A lone lysine, flanked by acidic residues, stands out from the site this antibody Fv addresses on a mammalian peptidyl-prolyl cis-trans isomerase. All structures and outcomes here come from computation, with no assay behind them.

Target: MVKPTVFFDIAVDGEPLGCFSFELFADKVPKTAENFRALSTGEKGFGYKGSCFHRIIPGFMCQGGDFTRHTNTNGSQFFICTKTEWLNGKHVVFGKLKEGMNVVQAMGGFGSKNGKTSKKITIADCGQL

Starting Fv: VH: EVQLVESGGGLIQPGGSLRLSCAASGLNLSNNRMHWVRQAPGKGLEWVSVLHGMRPPRYADSVKGRFTISRNNSKNTLYLQMNSLRAEDTAIYYCARLLFLPRDSWGQGTLVTVSS VL: DIQMTQSPSSVSASVGDRVTITCRASQGIGNELAWYQQKPGKAPQLLIYAASNLASGVPPRFSGSGSGTDFTLTITSLQPEDFASYYCQQSYRSGILTFGGGTKVEIK

Folding the sequences together gives this model.
């Protein structure tokens, strides 16, 4: 069974930065992996496309997936750590970075120690590979 | 500043082949989604193909099996290999960076005329 | 493929007029619709992305609306530089793209 892989095209203040992809652990965390995959494709009519990474700490993590007006739920939020593995807001590892580490590292250049971003970092497009 | 410059267009007979080039500056093609869009004389825009760095290329049904999109990262150049050309392939061909975002980038276009 | 039906095919209007162009998708596409302007002899340029958001540098007399299947581009006070052709384009689910047939806006 091929593990689902999704991609994010990243833009900085509307300028493309690049793309990265990540592989989902559907065999180990099937509910979380499927939810993340569906939000990446937008097949339910909503999802990550057009949303922002609202918190970036260089050398540590990027946080995104808050596409609702109410940001205190962690059902859609996720973290990219500087390691290749992904966490949801409950700190469950549900995937790993596959390609585009250079893009994730470049995103760090727009972050800060407290996580505030110096530019708007958006998911310009996303989907399943 | 992004610049896209197409070349390789010209007059060719039906059944022939051409390779279009799109030289890019101000962006790195290896990390960007790139499109070919064509416009027949006096007609509207028609999407042709997309190359995404991580996804297989996609093609319009009208060109599938005959056209191949590719790139050379060291030359920062996008290509469209066009085989088995037909009269209906006559068009100005644009390379473009099209996004779900406030900015796009287009080249000036290169004319391909397929005529016997 | 998702078909994009754009109307009208042409319109003649005077400076200051309100011009409305519509685009209908053959299936629901959410807000994944863009509008482009193309002046004669030039490449197209983005006007509207995500159905209703102005692209960089686009004057506020342009606006986009709609979601799902029915979309509208409005120019609220036509200027001489708006004499051009206009195209809608869908990008639903990051798949193949399709353009509408275009609308030529001519100044009387």
């Amino acid at each position: 069974m091929v593990k689902p892989t999704v991609f994010f095209d990243i833009a900085v203040d509307g300028e493309p930065l690049g793309c990265f992809s990540f592989e989902l652990f559907a065999d180990k965390v099937p509910k979380t992996a499927e939810n993340f995959r569906a939000l990446s494709t937008g097949e339910k009519g909503f999802g990550y496309k057009g949303s922002c990474f609202h918190r970036i700490i260089p050398g540590f993590m990027c946080q995104g997936g808050d596409f609702t007006r109410h940001t205190n739920t962690n059902g859609s939020q996720f973290f990219i750590c500087t390691k290749t593995e992904w966490l949801n807001g409950k700190h469950v590892v549900f995937g790993k970075l596959k390609e585009g580490m250079n893009v994730v590292q470049a995103m760090g250049g727009f972050g800060s120690k407290n996580g505030k971003t110096s530019k708007k970092i958006t998911i310009a497009d996303c989907g399943q590979l | 500043e992004v610049q896209l410059v197409e070349s390789g267009g010209g007059l060719i007979q039906p059944g022939g082949s051409l390779r279009l080039s799109c030289a890019a500056s101000g962006l790195n093609l290896s990390n960007n989604r790139m499109h070919w869009v064509r416009q027949a004389p006096g007609k509207g825009l028609e999407w042709v193909s997309v190359l995404h760095g991580m996804r297989p290329p996609r093609y319009a049904d009208s060109v599938k099996g005959r056209f191949t999109i590719s790139r050379n990262n060291s030359k920062n150049t996008l290509y469209l290999q066009m085989n088995s050309l037909r009269a209906e392939d006559t068009a100005i061909y644009y390379c473009a960076r099209l996004l779900f975002l406030p900015r796009d980038s287009w080249g000036q276009g290169t004319l391909v005329t397929v005529s016997s | 493929d998702i078909q994009m039906t754009q109307s009208p095919s042409s319109v003649s209007a005077s400076v200051g007029d309100r011009v409305t162009i519509t685009c209908r998708a053959s299936q629901g596409i959410g807000n994944e619709l863009a509008w482009y302007q193309q002046k004669p002899g030039k490449a197209p340029q983005l006007l509207i992305y995500a159905a209703s958001n102005l692209a960089s540098g686009v004057p506020p007399r342009f606006s986009g609306s709609g979601s799902g299947t029915d979309f509208t581009l409005t120019i609220t006070s036509l200027q001489p530089e708006d004499f051009a052709s206009y195209y809608c384009q869908q990008s639903y689910r990051s798949g193949i793209l399709t353009f509408g047939g275009g609308t030529k806006v001519e100044i009387k």

Numbering runs sequentially along each chain, without an antibody scheme. Binder residues are marked VH or VL, and unmarked residues are the target's. At the start, that lysine, Lys49, sits against VH Phe100 and VL Glu32. The VH loops cover the strands bearing Asp9, Glu15 and Phe20, while VL CDR3 reaches Glu43 and Asp125.

With VL Gly30 to Asn and VL Leu97 to Tyr, affinity is estimated to be higher than that of the starting design. Neither original residue holds a steady contact. The new CDR1 asparagine hydrogen-bonds to the Gly42 backbone and rests on Gly45, while the CDR3 tyrosine makes no lasting contact. Elsewhere, VL Arg93 gains a salt bridge to Glu43. The asparagine is the likelier contributor, though the pair is not separated, and both enter the running best.

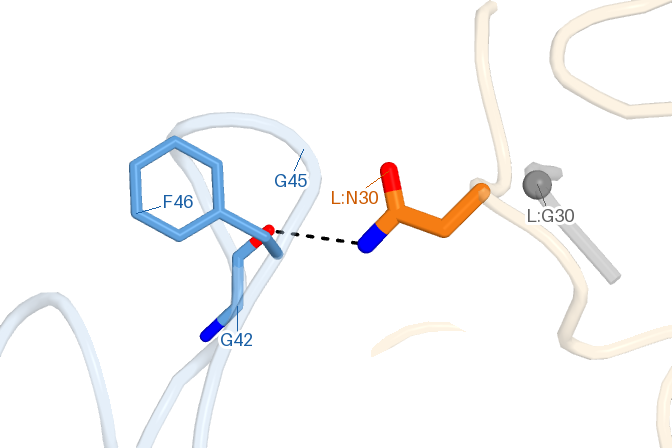
VL Gly30 to Asn near Gly42, Gly45 and Phe46, with the old side chain gray, the new one orange and target residues blue. Dashes in these pictures mark polar contacts in a single prediction; some don't hold up in repeat predictions, and the text doesn't count them.

VH Arg33 to Lys, placed in the running best, is predicted to be favorable to binding. In CDR1, the arginine bridges both Asp9 and Asp125, whereas lysine pairs only with Asp125. The contacts do not explain the gain, though a slimmer cation may fit more easily. The lysine is kept.

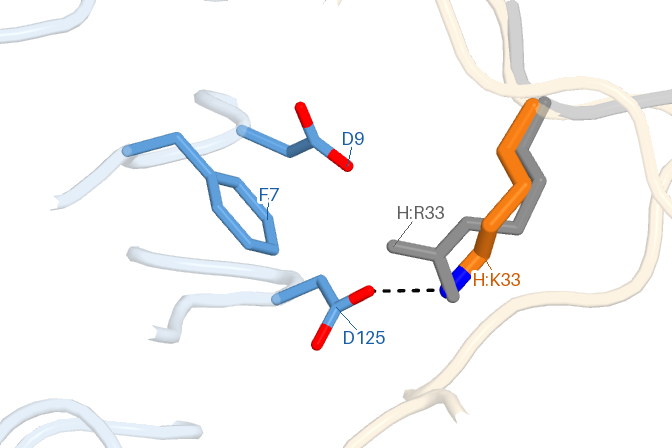
VH Arg33 to Lys beside Phe7, Asp9 and Asp125.

The mutant combining VH Arg55 to His and VH Arg97 to Lys is expected to bind worse. In CDR2, histidine keeps the arginine's contact with Leu129 but misses Phe7. In CDR3, lysine preserves both the Glu15 salt bridge and the Pro16 contact. Suspicion therefore falls on the shorter histidine, and neither mutation stays.

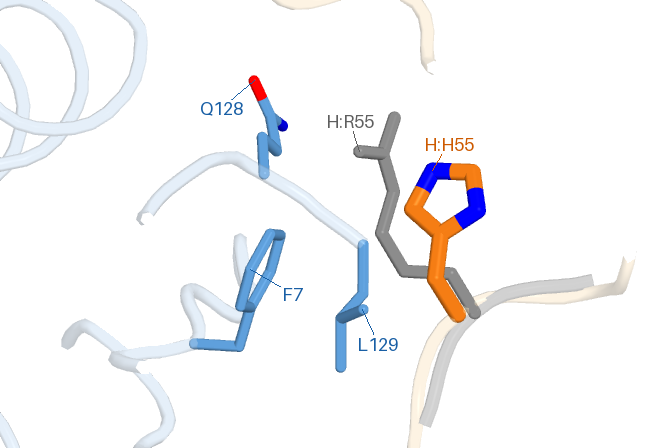
VH Arg55 to His with Phe7, Gln128 and Leu129.

Here VL Asn30 to Ile lowers predicted binding. Isoleucine still lies against Gly45, but its side chain cannot hydrogen-bond to Gly42. This stretch of exposed backbone seems to want a polar partner, so the asparagine remains.

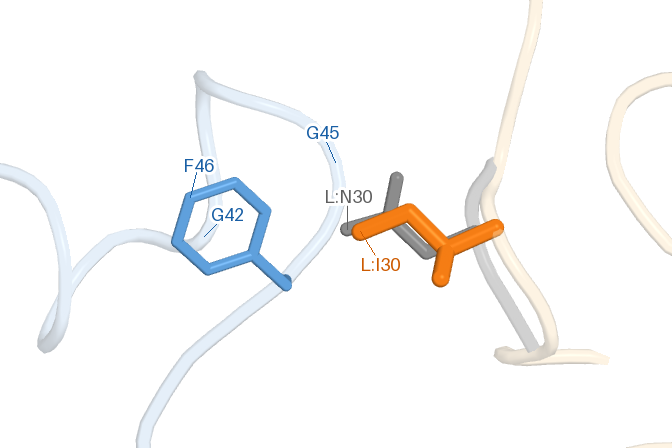
VL Asn30 to Ile near Gly42, Gly45 and Phe46.

The form carrying VH Asn32 to Leu and VL Arg93 to Leu is modelled to grip the target less tightly. The leucines retain the old contacts with Pro16 and Thr41, respectively, but the Glu43 salt bridge goes, as does a backbone hydrogen bond from VL Ser91 to Lys49. Losing these polar links plausibly matters, and the pair is dropped.

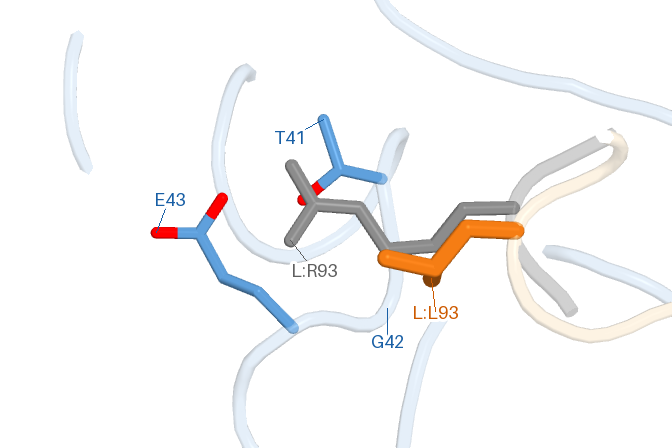
VL Arg93 to Leu beside Thr41, Gly42 and Glu43.

Should VH Met54 become Thr, recognition of the target is expected to deteriorate sharply. From CDR2, methionine stretches across Cys19, Phe20, Glu99 and Leu129, while threonine settles on none of them. A short, branched side chain probably cannot reach this largely nonpolar patch. Methionine stays.

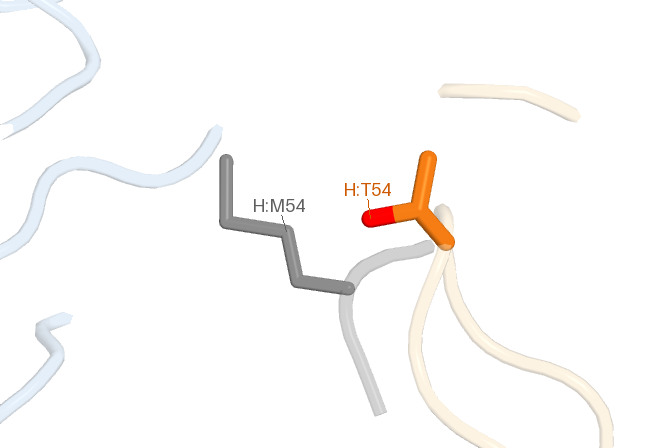
VH Met54 to Thr, with the old binder laid onto the new pose and no target residue near enough to draw.

For VL Ser91 to Thr, affinity is estimated to be far below that of the running best. The serine bonds to Lys49 through its backbone, and with threonine the complex can no longer be placed reliably. Branching so close to the main chain may distort CDR3, but that is conjecture. Serine is retained.

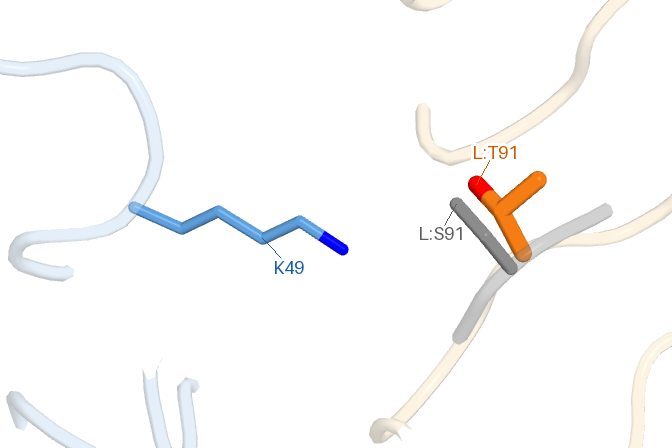
VL Ser91 to Thr near Lys49.

It seems from the prediction that VH Arg55 to Asn is strongly unfavorable to binding. Asparagine touches Phe7 but gives up Leu129, the reverse of histidine. Arginine stays, apparently the only one of the three long enough to cover both.

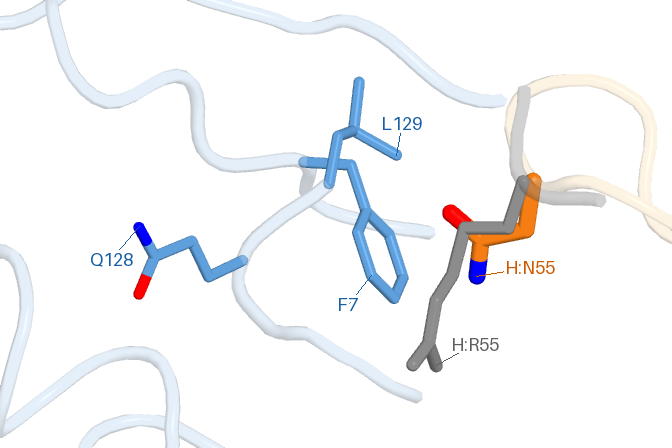
VH Arg55 to Asn with Phe7, Gln128 and Leu129.

The mutant with VH Met54 to Phe and VL Arg93 to Tyr is computed to bind much worse. Phenylalanine keeps the methionine's partners and adds Ser21, while tyrosine spreads from Thr41 to Gly42, Lys49 and Cys126. However, the Glu43 salt bridge disappears, along with the hydrogen bond from VL Ser94 to Asp125. Extra aromatic surface seems a poor trade for those links, and both mutations are discarded.

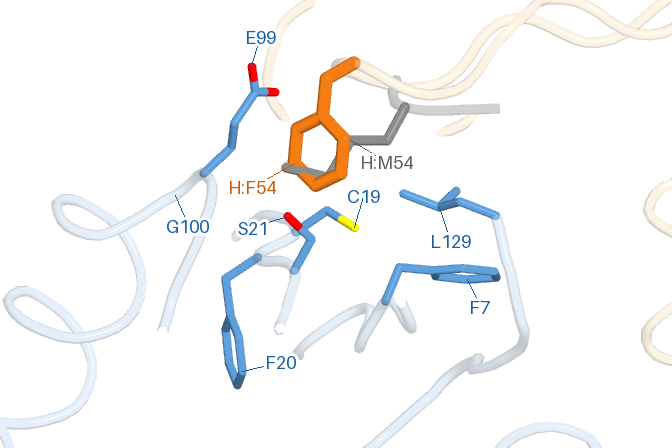
VH Met54 to Phe among Phe7, Cys19, Phe20, Ser21, Glu99 and Leu129.

Together, VL Asn30 to Asp and VL Tyr97 to Ile lower predicted binding steeply. No dependable arrangement of the complex emerges. Aspartate lacks the amide donor that presumably serves Gly42, and it brings negative charge toward the Glu43 loop. The tyrosine only grazes Asp125, but its loss could also matter. Neither is adopted.

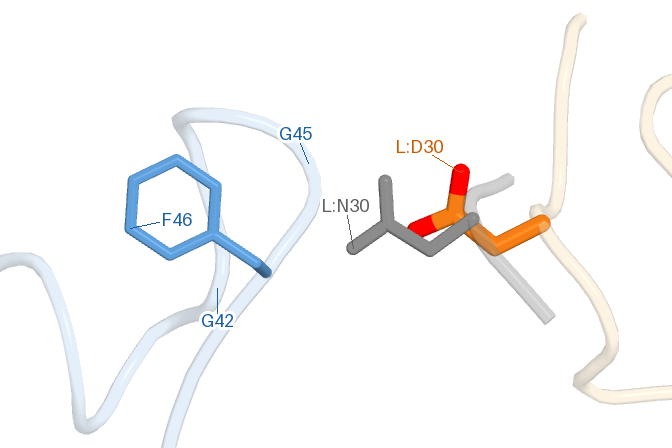
VL Asn30 to Asp near Gly42, Gly45 and Phe46.

With VH Lys33 to His and VL Arg93 to Ser, the binder is predicted to hold the target less tightly. Histidine replaces the Asp125 salt bridge with hydrogen bonds and packing against Asp9 and Asp125, while serine loses both Thr41 and Glu43. Giving up two cations on an acidic surface is a plausible cause. The running best stands.

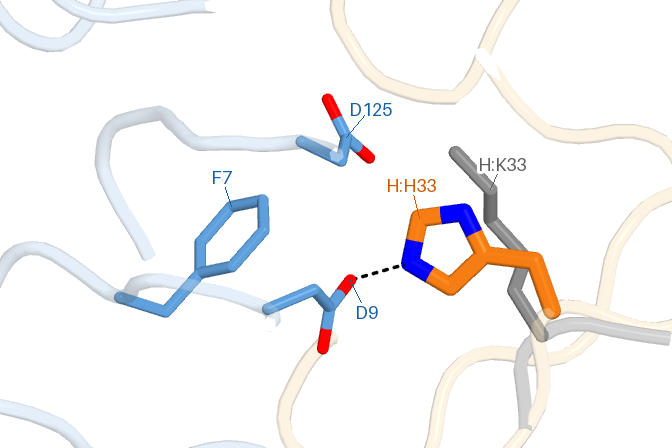
VH Lys33 to His beside Phe7, Asp9 and Asp125.

Should VH Asn31 to Met and VH Arg97 to Tyr be made, modelled recognition deteriorates. The CDR1 contact shifts from Leu17 to Gly18, and tyrosine keeps Pro16 but cannot form the salt bridge to Glu15. New packing elsewhere apparently fails to compensate, so both are left out.

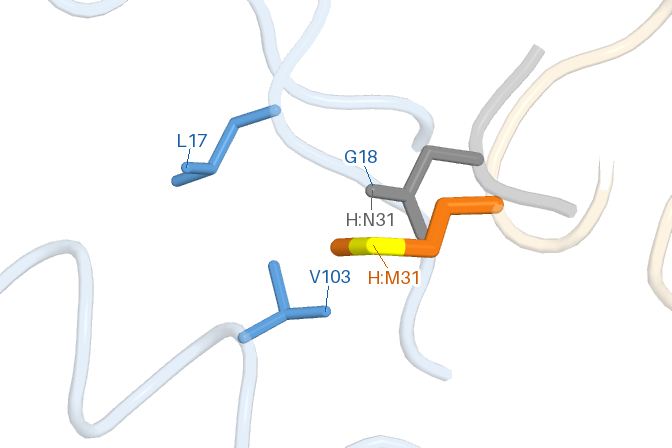
VH Asn31 to Met near Leu17, Gly18 and Val103.

Combining VL Ser91 to Arg with VL Arg93 to Lys gives an estimated affinity below that of the running best. The unbranched VL Arg91 maintains the backbone bond to Lys49, but the new lysine holds neither Thr41 nor Glu43. Positive charge alone may not replace arginine's reach and broad guanidinium group. The pair is set aside.

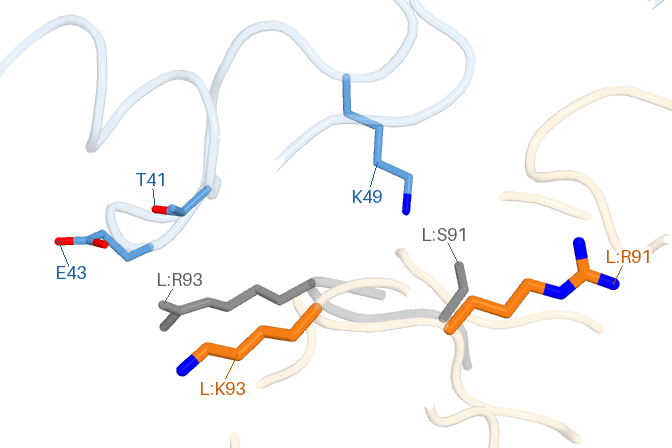
VL Arg93 to Lys and VL Ser91 to Arg with Thr41, Glu43 and Lys49.

VL Tyr92 to Leu with VL Arg93 to Asn appears, in the model, highly unfavorable to binding. Leucine loses the tyrosine's light touch on Gly42 and Glu43, asparagine merely brushes Thr41, and VL Asn30 lets go of Gly42. The hold on this whole loop seems to loosen, and neither mutation is taken forward.

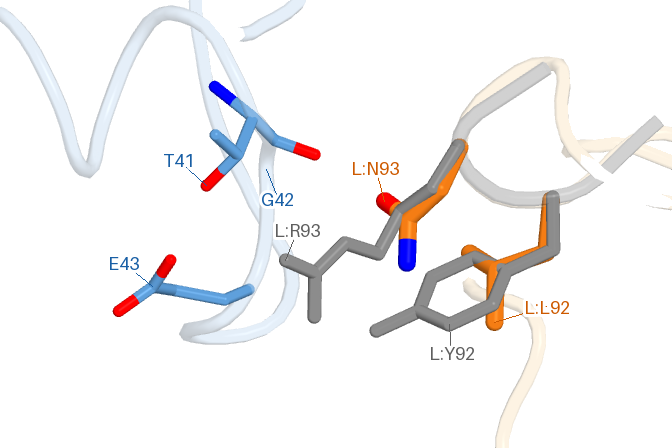
VL Arg93 to Asn and VL Tyr92 to Leu beside Thr41, Gly42 and Glu43.

The mutant pairing VH Asn32 to Lys with VL Tyr92 to Ile is expected to bind far worse. Lysine adds Leu17 to the Pro16 contact, but isoleucine falls away from the target and the untouched VL Arg93 loses its salt bridge. The tyrosine may brace its neighbors, although the lysine could share the blame. Both are rejected.

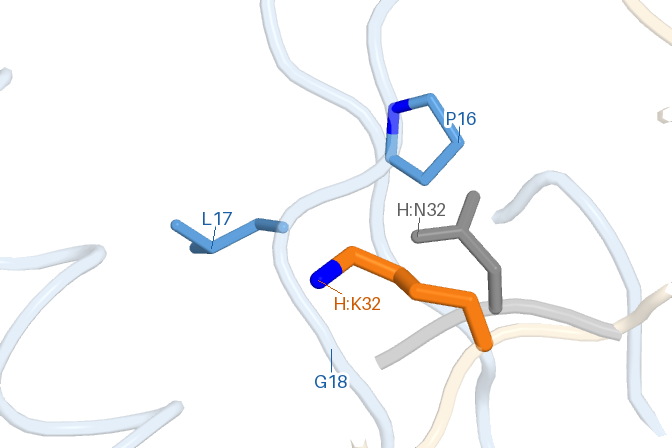
VH Asn32 to Lys near Pro16, Leu17 and Gly18.

Here VH Phe100 to Asp and VL Glu32 to Asp raise predicted binding. The phenylalanine rests on Lys49 and Gly50, whereas its replacement gives up Gly50 and forms a salt bridge with Lys49. The shortened VL side chain keeps its own bridge, so two carboxylates now share the lysine. This probably outweighs the like charge that VH Asp100 brings near Asp125. Neither mutation is tested alone, and both join the running best.

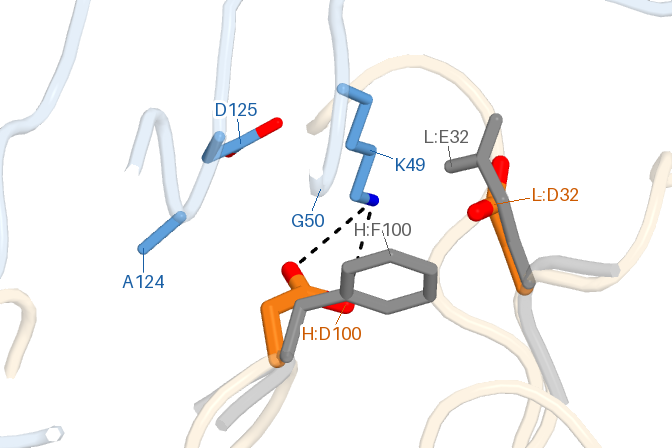
VH Phe100 to Asp and VL Glu32 to Asp with Lys49, Gly50, Ala124 and Asp125.

The form with VH Asn32 to Met and VL Tyr92 to Ser is computed to grip the target far less tightly. The original residues touch Pro16 and the Gly42 loop only modestly, yet the mutant yields no trustworthy binding geometry. They may help shape their CDRs, but the contacts cannot say which matters. Both are left unchanged.

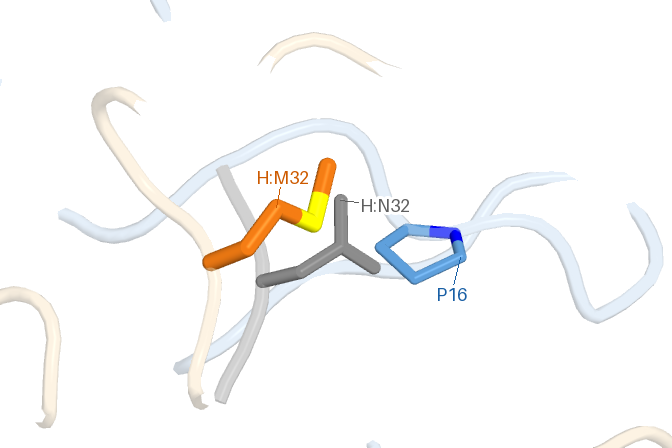
VH Asn32 to Met near Pro16.

The overall best carries VH Arg33 to Lys, VH Phe100 to Asp, VL Gly30 to Asn, VL Glu32 to Asp and VL Leu97 to Tyr. Its interface is modelled with confidence, and it is predicted to bind far better than the starting design.

Final Fv: VH: EVQLVESGGGLIQPGGSLRLSCAASGLNLSNNKMHWVRQAPGKGLEWVSVLHGMRPPRYADSVKGRFTISRNNSKNTLYLQMNSLRAEDTAIYYCARLLDLPRDSWGQGTLVTVSS VL: DIQMTQSPSSVSASVGDRVTITCRASQGINNDLAWYQQKPGKAPQLLIYAASNLASGVPPRFSGSGSGTDFTLTITSLQPEDFASYYCQQSYRSGIYTFGGGTKVEIK

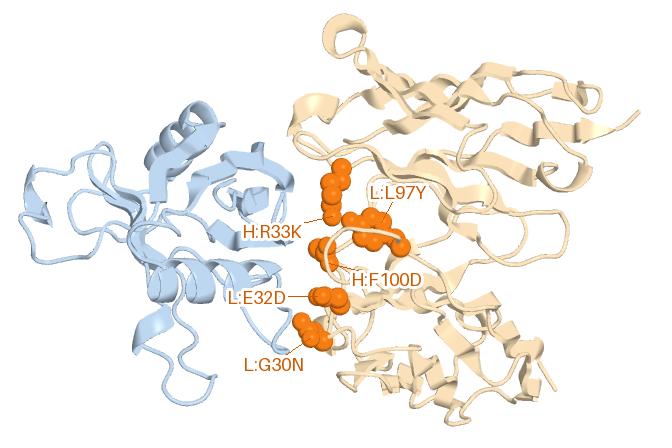
The whole final complex, with the target pale blue, the binder pale orange and side chains that differ from the start as orange spheres.

The predictions favor a binder that answers this target's charges one by one. Lys49 is best met by aspartates at VH 100 and VL 32. The acids suit cations: VH Lys33 for Asp125, VH Arg97 and VH Arg103 for Glu15, and VL Arg93 for Glu43. The Gly42 backbone favors a neutral hydrogen-bonding amide at VL 30. The patch around Phe20, Phe7 and Leu129 favors long, flexible side chains, namely VH Met54 and VH Arg55.

The clearest things to avoid, each shown by a single mutation, are shortening VH 54 or VH 55, a nonpolar side chain at VL 30, and threonine at VL 91. Every replacement of VL Arg93, VL Tyr92 or VH Asn32 also lowers predicted binding, though always alongside a second mutation. Added contacts alone are a poor guide here, and the predictions lean toward preserving the polar links to Lys49 and the Glu43 loop.